An arginine sits on a strand of the target, an SCP2 domain-containing protein from Actinomycetes, beside a helical patch rich in leucine and methionine. The binder is a nanobody of 116 residues. All complexes described here are computer models, and every binding outcome is a prediction drawn from them.

Target sequence: MSIEMPKVRYLSAEYLAELEKRGPRMPARPGLHVEIQYHIKDVPDGEDIKYYFRIHDGRLTEARLGTLEKSMCSLTMSYKNSVKVTTGELRPLVGLMTGRVRPSGDLARLRSMVPTLETEEFKALSSEVHDMTEY

Starting nanobody: QVQLVESGGGLVQPRGSLRLSCAASGFTSEIYMMSWYRQAPGKEREMVSTINLLLDITNYSDSVKGRFTISRDNAKNTVYLHMNSLKPEDTAVYYCNAMTADDNPWGQGTQVTVSS

Folding the sequences together gives this model.
């Protein structure tokens, strides 16, 4: 195993910080405000992982471990499926269609984020974080 | 926990129509996908139609395309299966299935019989 620096552990505070740093580079979508609670289940050798995103005008402003006091919507998935989504093995829309990514809450709000996920800007940012992530 | 109650089954003549209903209650998480399945005597349960409420996508098995329509009443947590041009081969118990973040319950089923 060679050392490739810097690397962050998937779903660590450091991993989420790298996502948050890149939020200002996301495509602007004025008026689009979303708070999404993530719940990752079946974590190897560990408790479930909860983290959340706050999105303001279409851009990620917070990516933090923990639970929102009140979230608009949530996404639940297994650890294995979350890795597959992050690495590109499982497309997010396929995950939603097959029940491997399970939404709850304000479904219209979640759907409003789909156009951002398809942009080249977002894909580039996601690739940057993926390239520095140890799973 | 989501509970699903199907209704609207019955005896119908060939080329007739029926509307099945599936009413959802007791849920603690949003239902984002609902499906109809059917099972004829001696056969395995098969998918008939699915509506994904997050993605606004519907799907149909080849055997019912063009004859059946799935729809939802957003105000009532109820999904419908509109069945037209019914054939004896459509005779089965029809089951509703729902998917939420936490659960994937089934209804008890409603019998549809198309006379031969």
């Amino acid at each position: 195993m060679s050392i490739e620096m810097p690397k962050v552990r998937y779903l660590s505070a450091e991993y989420l910080a790298e996502l948050e740093k890149r939020g200002p580079r996301m495509p602007a979508r004025p008026g689009l405000h979303v708070e999404i609670q993530y719940h990752i289940k079946d974590v190897p050798d560990g408790e479930d992982i909860k983290y959340y995103f706050r999105i303001h005008d279409g851009r990620l402003t917070e990516a933090r471990l923990g639970t929102l006091e009140k979230s608009m919507c949530s996404l639940t998935m297994s650890y294995k499926n979350s890795v597959k989504v992050t690495t590109g093995e499982l497309r997010p829309l396929v995950g939603l269609m097959t029940g491997r990514v399970r939404p709850s809450g304000d479904l219209a709000r979640l759907r409003s984020m789909v156009p951002t996920l398809e942009t080249e800007e977002f894909k580039a940012l996601s690739s940057e974080v993926h390239d520095m992530t140890e799973y | 926990q989501v509970q699903l109650v199907e209704s609207g089954g019955g005896l119908v003549q060939p080329r007739g129509s029926l509307r099945l209903s599936c009413a959802a209650s007791g849920f603690t998480s949003e239902i984002y996908m609902m499906s109809w399945y059917r099972q004829a005597p001696g056969k395995e349960r098969e998918m008939v139609s699915t509506i994904n409420l997050l993605l606004d996508i519907t799907n149909y098995s080849d055997s019912v395309k063009g004859r059946f329509t799935i729809s939802r009443d957003n105000a009532k947590n109820t999904v419908y299966l509109h069945m037209n041009s019914l054939k004896p081969e459509d005779t089965a118990v029809y089951y509703c299935n729902a998917m939420t973040a936490d659960d994937n319950p089934w209804g008890q089923g409603t019998q549809v019989t198309v006379s031969s």

Residues are numbered sequentially along each chain, not by an antibody scheme. Each candidate is built from and compared with the reference, the best design so far.

Q: What does Leu54Ser + Asp102Glu do? The binder's Leu54, in CDR2, lies against target Leu96, Pro103, Leu107 and Arg111, and its backbone hydrogen-bonds to Arg111. Binder Asp102, in CDR3, grazes target Arg102.

A: The candidate scores below the reference and has no reliable pose. Small, polar serine probably leaves a greasy surface uncovered, although either mutation could be responsible.

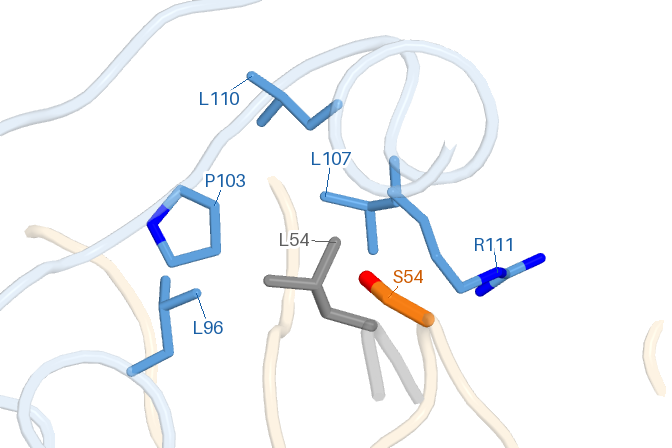
Leu54Ser overlaid on the reference pose near target Leu96, Pro103, Leu107 and Arg111, with the old side chain gray, the new one orange and target residues blue. The close-ups each come from a single predicted structure, whose polar contacts are dashed; some don't hold up in repeat predictions, and the text doesn't count them.

Q: How does Glu30Asp + Tyr32Gln fare in CDR1? Glu30 brushes target Pro103, Ser104 and Gly105, while Tyr32 rests on target Arg102, Pro103 and Leu107.

A: The pair is predicted to be deleterious, and the binder's placement is uncertain. Losing a flat ring against proline is a plausible cause, but the shorter acid may contribute.

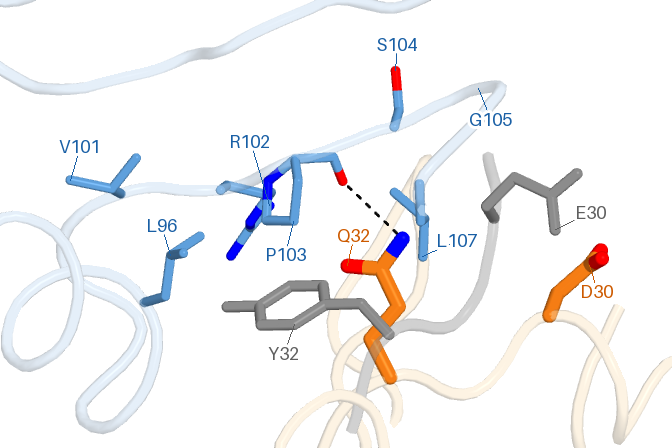
Glu30Asp + Tyr32Gln with target Arg102, Pro103, Ser104, Gly105 and Leu107.

Q: What about Asp102Thr, which removes the binder acid that grazes target Arg102?

A: It is predicted to be neutral and is not kept. Threonine makes no lasting contact, while binder Glu30 gains a hydrogen bond to target Ser104. The acid seems to contribute little at this stage.

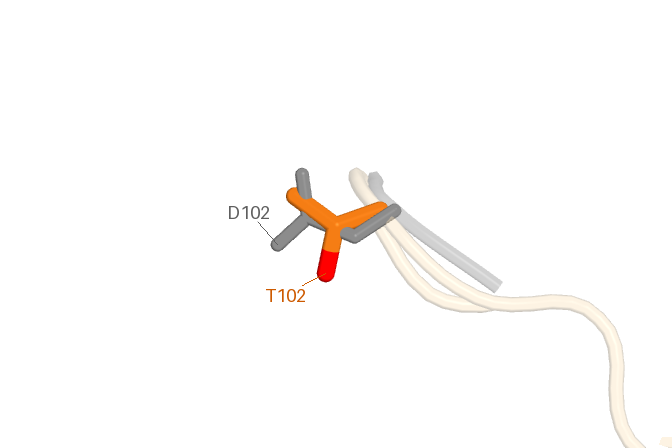
Asp102Thr, with no target residue near enough to draw.

Q: What follows from Tyr32Val + Leu54Trp? Both original side chains press on target Pro103 and Leu107, from CDR1 and CDR2 respectively.

A: This candidate scores below the reference, with no dependable pose. Valine may cover too little surface or tryptophan may crowd it, and the pair cannot tell us which.

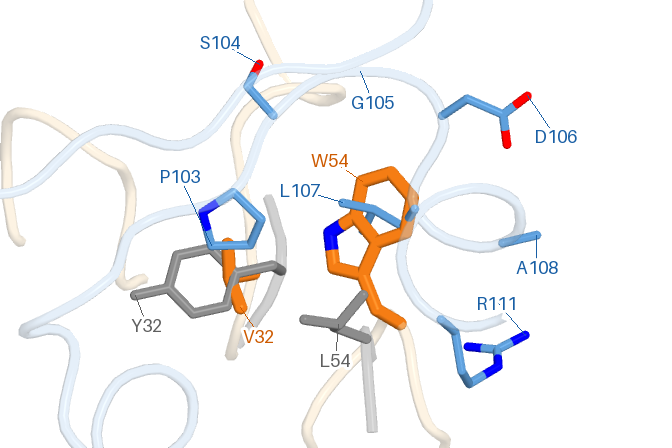
Tyr32Val + Leu54Trp overlaid on the reference pose near target Pro103, Leu107 and Arg111.

Q: How does Tyr32Ile + Asp103His compare? Binder Tyr32 covers target Arg102, Pro103 and Leu107, and Asp103 in CDR3 only skims that arginine.

A: The prediction is deleterious, and the model cannot place the binder with confidence. A branched side chain may be a poor substitute for a ring, though the histidine clouds that inference.

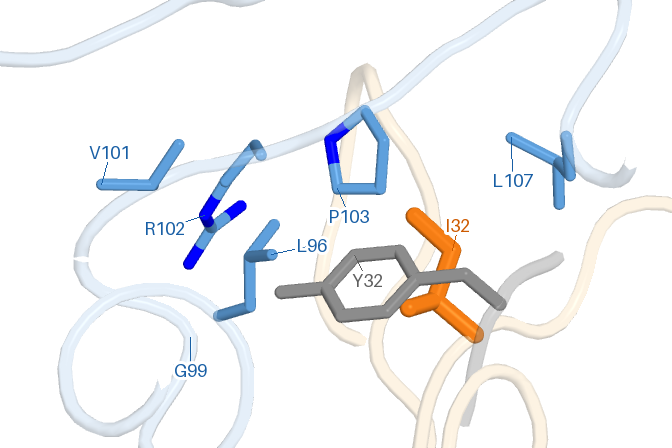
Tyr32Ile with target Arg102, Pro103 and Leu107.

Q: What happens with Tyr32His, which sets a smaller, polar ring where tyrosine meets target Arg102 and Pro103?

A: It scores about level with the reference and is set aside. Its pose is uncertain, so it offers only weak evidence that a ring suits this position.

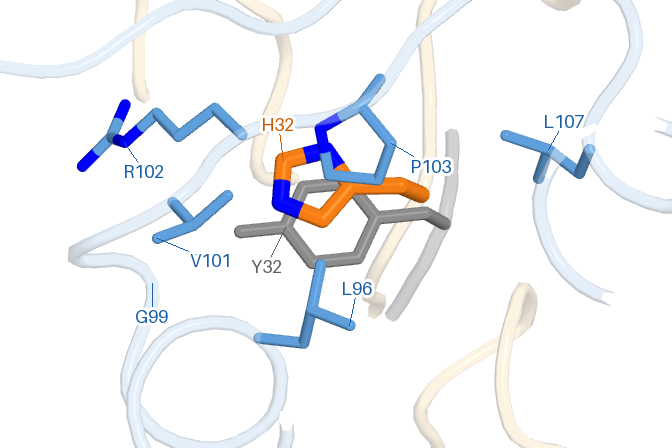
Tyr32His with target Gly99, Arg102, Pro103 and Leu107.

Q: And Tyr32Phe, which strips the hydroxyl from the ring lying on target Arg102, Pro103 and Leu107?

A: It scores far above the reference and takes its place. Phe32 keeps Arg102 and Pro103, trading Leu107 for target Gly99. Burying a hydroxyl without a partner is costly, so a wholly nonpolar ring may settle here more easily than tyrosine or histidine.

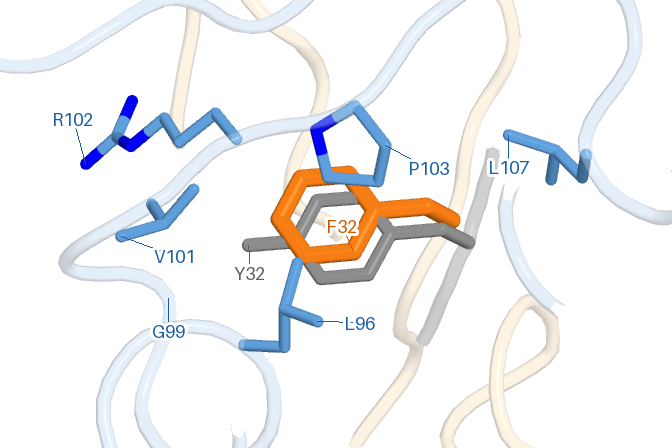
Tyr32Phe with target Gly99, Arg102, Pro103 and Leu107.

Q: What does Met33Leu do? This CDR1 methionine lightly touches target Met97, Thr98 and Gly99.

A: The mutation is predicted to be strongly deleterious, leaving no trustworthy pose. Such light contacts do not explain so large a loss. Perhaps methionine's slender, flexible chain fits where a branched one cannot.

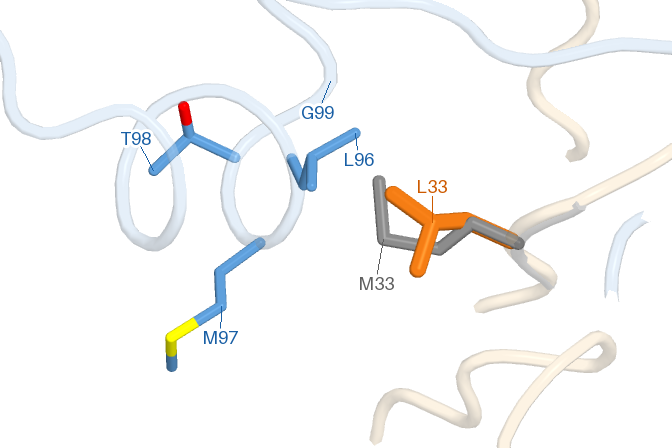
Met33Leu overlaid on the reference pose near target Met97, Thr98 and Gly99.

Q: What is the effect of Met99Glu? Binder Met99, in CDR3, leans on target Gly99 and Arg102.

A: The candidate scores far below the reference and lacks a credible pose. An acid might be expected to pair with arginine, but it may instead sit unfavorably near backbone oxygens of the target's loop.

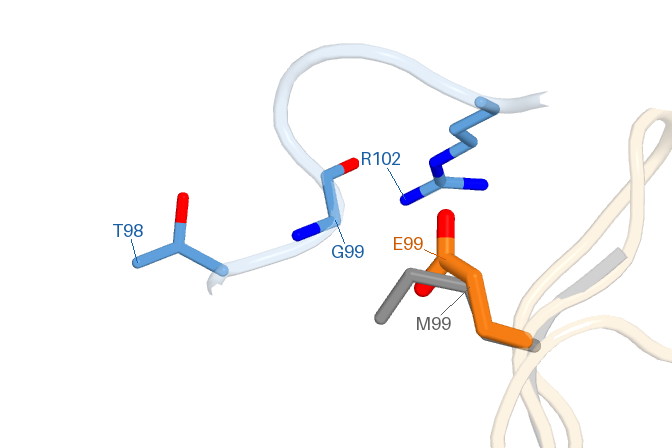
Met99Glu overlaid on the reference pose near target Thr98, Gly99 and Arg102.

Q: How does Leu54Phe + Leu55Asn fare in CDR2? Leu54 now reaches target Leu110 as well as Leu96, Pro103, Leu107 and Arg111. Leu55 nestles against target Leu93, Leu96 and Met97.

A: A strongly deleterious effect is predicted, with no settled pose. Polar asparagine seems ill matched to three hydrophobic neighbors, but this pair alone cannot assign the blame.

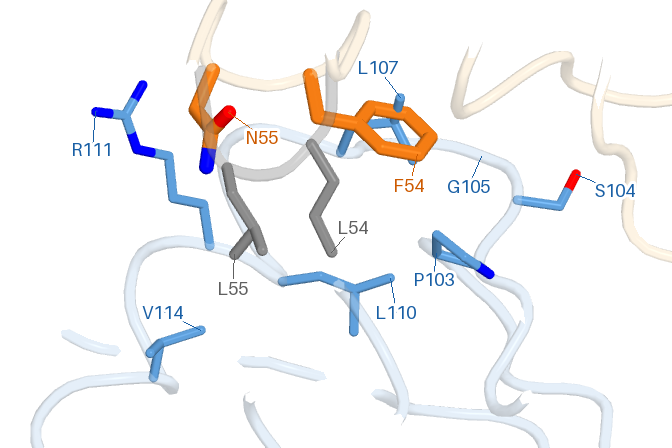
Leu54Phe + Leu55Asn overlaid on the reference pose near target Pro103, Leu107, Leu110, Arg111 and Val114.

Q: What about Leu54Phe + Asp103Ser? Binder Leu54 occupies that same hydrophobic patch, and Asp103 skims target Arg102.

A: The pair is predicted to be beneficial and becomes the reference. Phe54 keeps leucine's contacts, adds target Val114 and hydrogen-bonds through its backbone to Arg111, while Ser103 still only grazes Arg102. Fuller packing is a likely reason, though neither mutation is tested alone. The result also casts suspicion on Leu55Asn in the previous candidate.

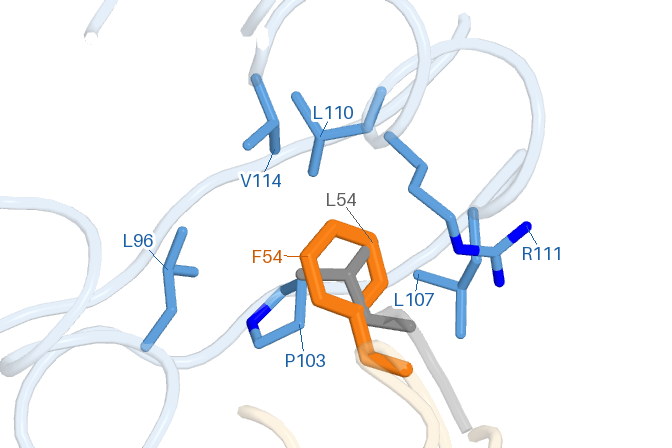
Leu54Phe with target Leu96, Leu107, Leu110, Arg111 and Val114.

Q: What comes of Asp56Asn + Met99Lys? Asp56 in CDR2 has no stable target contact, while binder Met99 lies on target Gly99 and Arg102.

A: This candidate scores above the reference, and both mutations carry forward. Asn56 makes no stable contact either, and Lys99 brings a positive charge close to the positive Arg102. Elsewhere, binder Asn104 gains a hydrogen bond to Arg102, and Glu30 loses its packing on target Leu107. The new bond may help, but these contacts do not clearly explain the gain or credit either mutation.

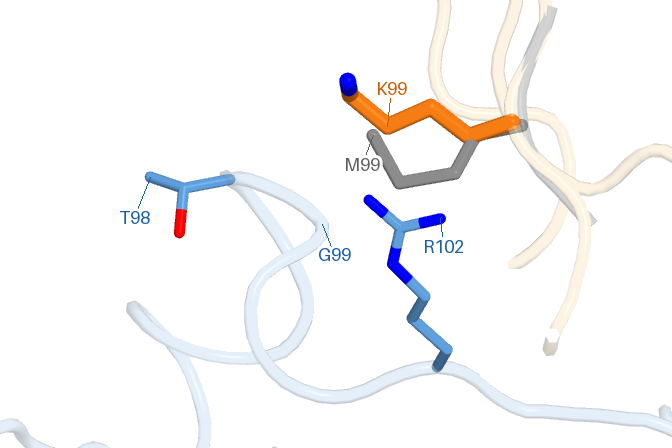
Met99Lys with target Thr98, Gly99 and Arg102.

Q: How does Met33His compare, now that binder Met33 rests on target Thr98?

A: It falls far below the reference. His33 only brushes target Met97, binder Lys99 no longer sits near Arg102, and Asn104 loses its hydrogen bond to that arginine. The rigid ring may unsettle neighboring CDR3.

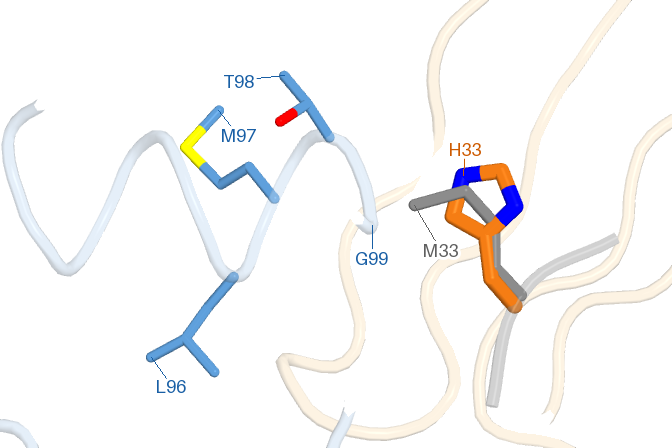
Met33His with target Met97, Thr98 and Gly99.

Q: What does Phe54Trp + Asp102Trp do? Phe54 spans the patch from target Leu96 to Val114, and binder Asp102 now forms a salt bridge with target Lys41.

A: The pair is predicted to be highly deleterious. Trp54 loses Val114 and the backbone bond to Arg111, and binder Leu55 leaves target Leu93. Trp102 lies on target Thr76, with the salt bridge gone. Excess bulk, the lost charge pair or both could be the cause.

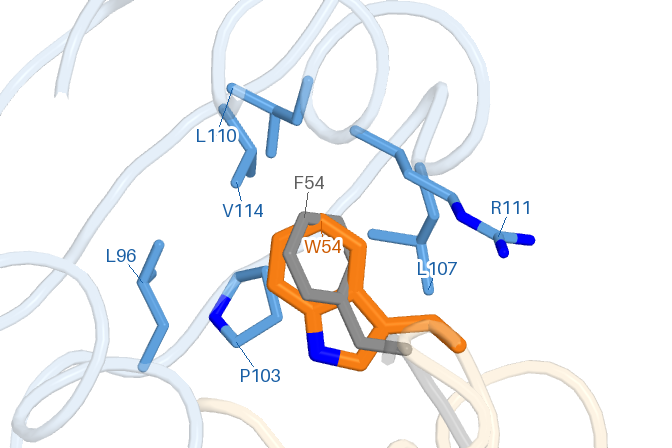
Phe54Trp with target Leu96, Leu107, Leu110, Arg111 and Val114.

Q: What is the effect of Met33Trp, which enlarges the side chain resting on target Thr98?

A: It scores far below the reference. Trp33 meets both Thr98 and Gly99, and binder Glu30 regains target Leu107, but Asn104 loses its bond to Arg102. Together with leucine and histidine, this suggests that the position needs a flexible, unbranched chain more than extra contact.

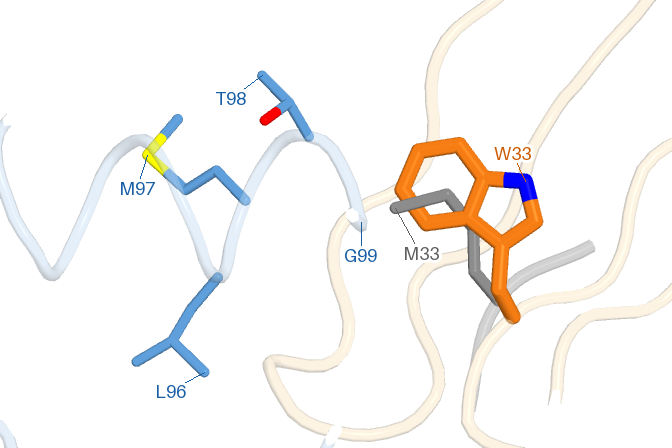
Met33Trp with target Met97, Thr98 and Gly99.

The best design overall carries Tyr32Phe + Leu54Phe + Asp56Asn + Met99Lys + Asp103Ser. It scores far above the starting nanobody, and its interface is modeled with confidence.

Final nanobody: QVQLVESGGGLVQPRGSLRLSCAASGFTSEIFMMSWYRQAPGKEREMVSTINLFLNITNYSDSVKGRFTISRDNAKNTVYLHMNSLKPEDTAVYYCNAKTADSNPWGQGTQVTVSS

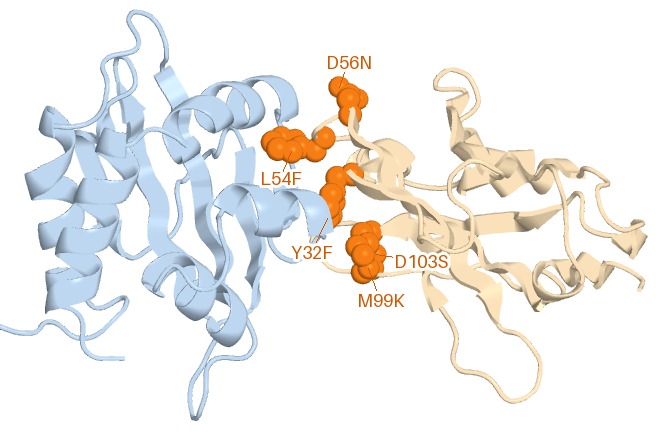
The final complex, with the target pale blue, the binder pale orange and side chains that differ from the start as orange spheres.

The predictions favor covering this target's helical patch with hydrophobic CDR2 side chains: Phe54 over Leu96, Pro103, Leu107, Leu110 and Val114, Leu55 on Leu93, Leu96 and Met97, and Ile57 on Met97. Hydrogen bonds border the patch, from the backbone of binder Phe54 to target Arg111 and from binder Asn52 to the backbone of target Leu96 and Met97. In CDR1, they favor a nonpolar ring at position 32, against target Gly99, Arg102 and Pro103, and methionine at 33, against target Thr98.

Around target Arg102, the favored design offers hydrogen bonds from binder Thr100, Ser103 and Asn104, the first two to backbone atoms, and accommodates lysine at 99. Binder Asp102 pairs with target Lys41, though threonine is neutral there in the starting design.

The predictions argue most clearly against branched or ring-shaped replacements at binder position 33 and glutamate at 99. On the weaker evidence of paired mutations, they also disfavor non-aromatic residues at 32, serine or tryptophan at 54, and a polar side chain at 55.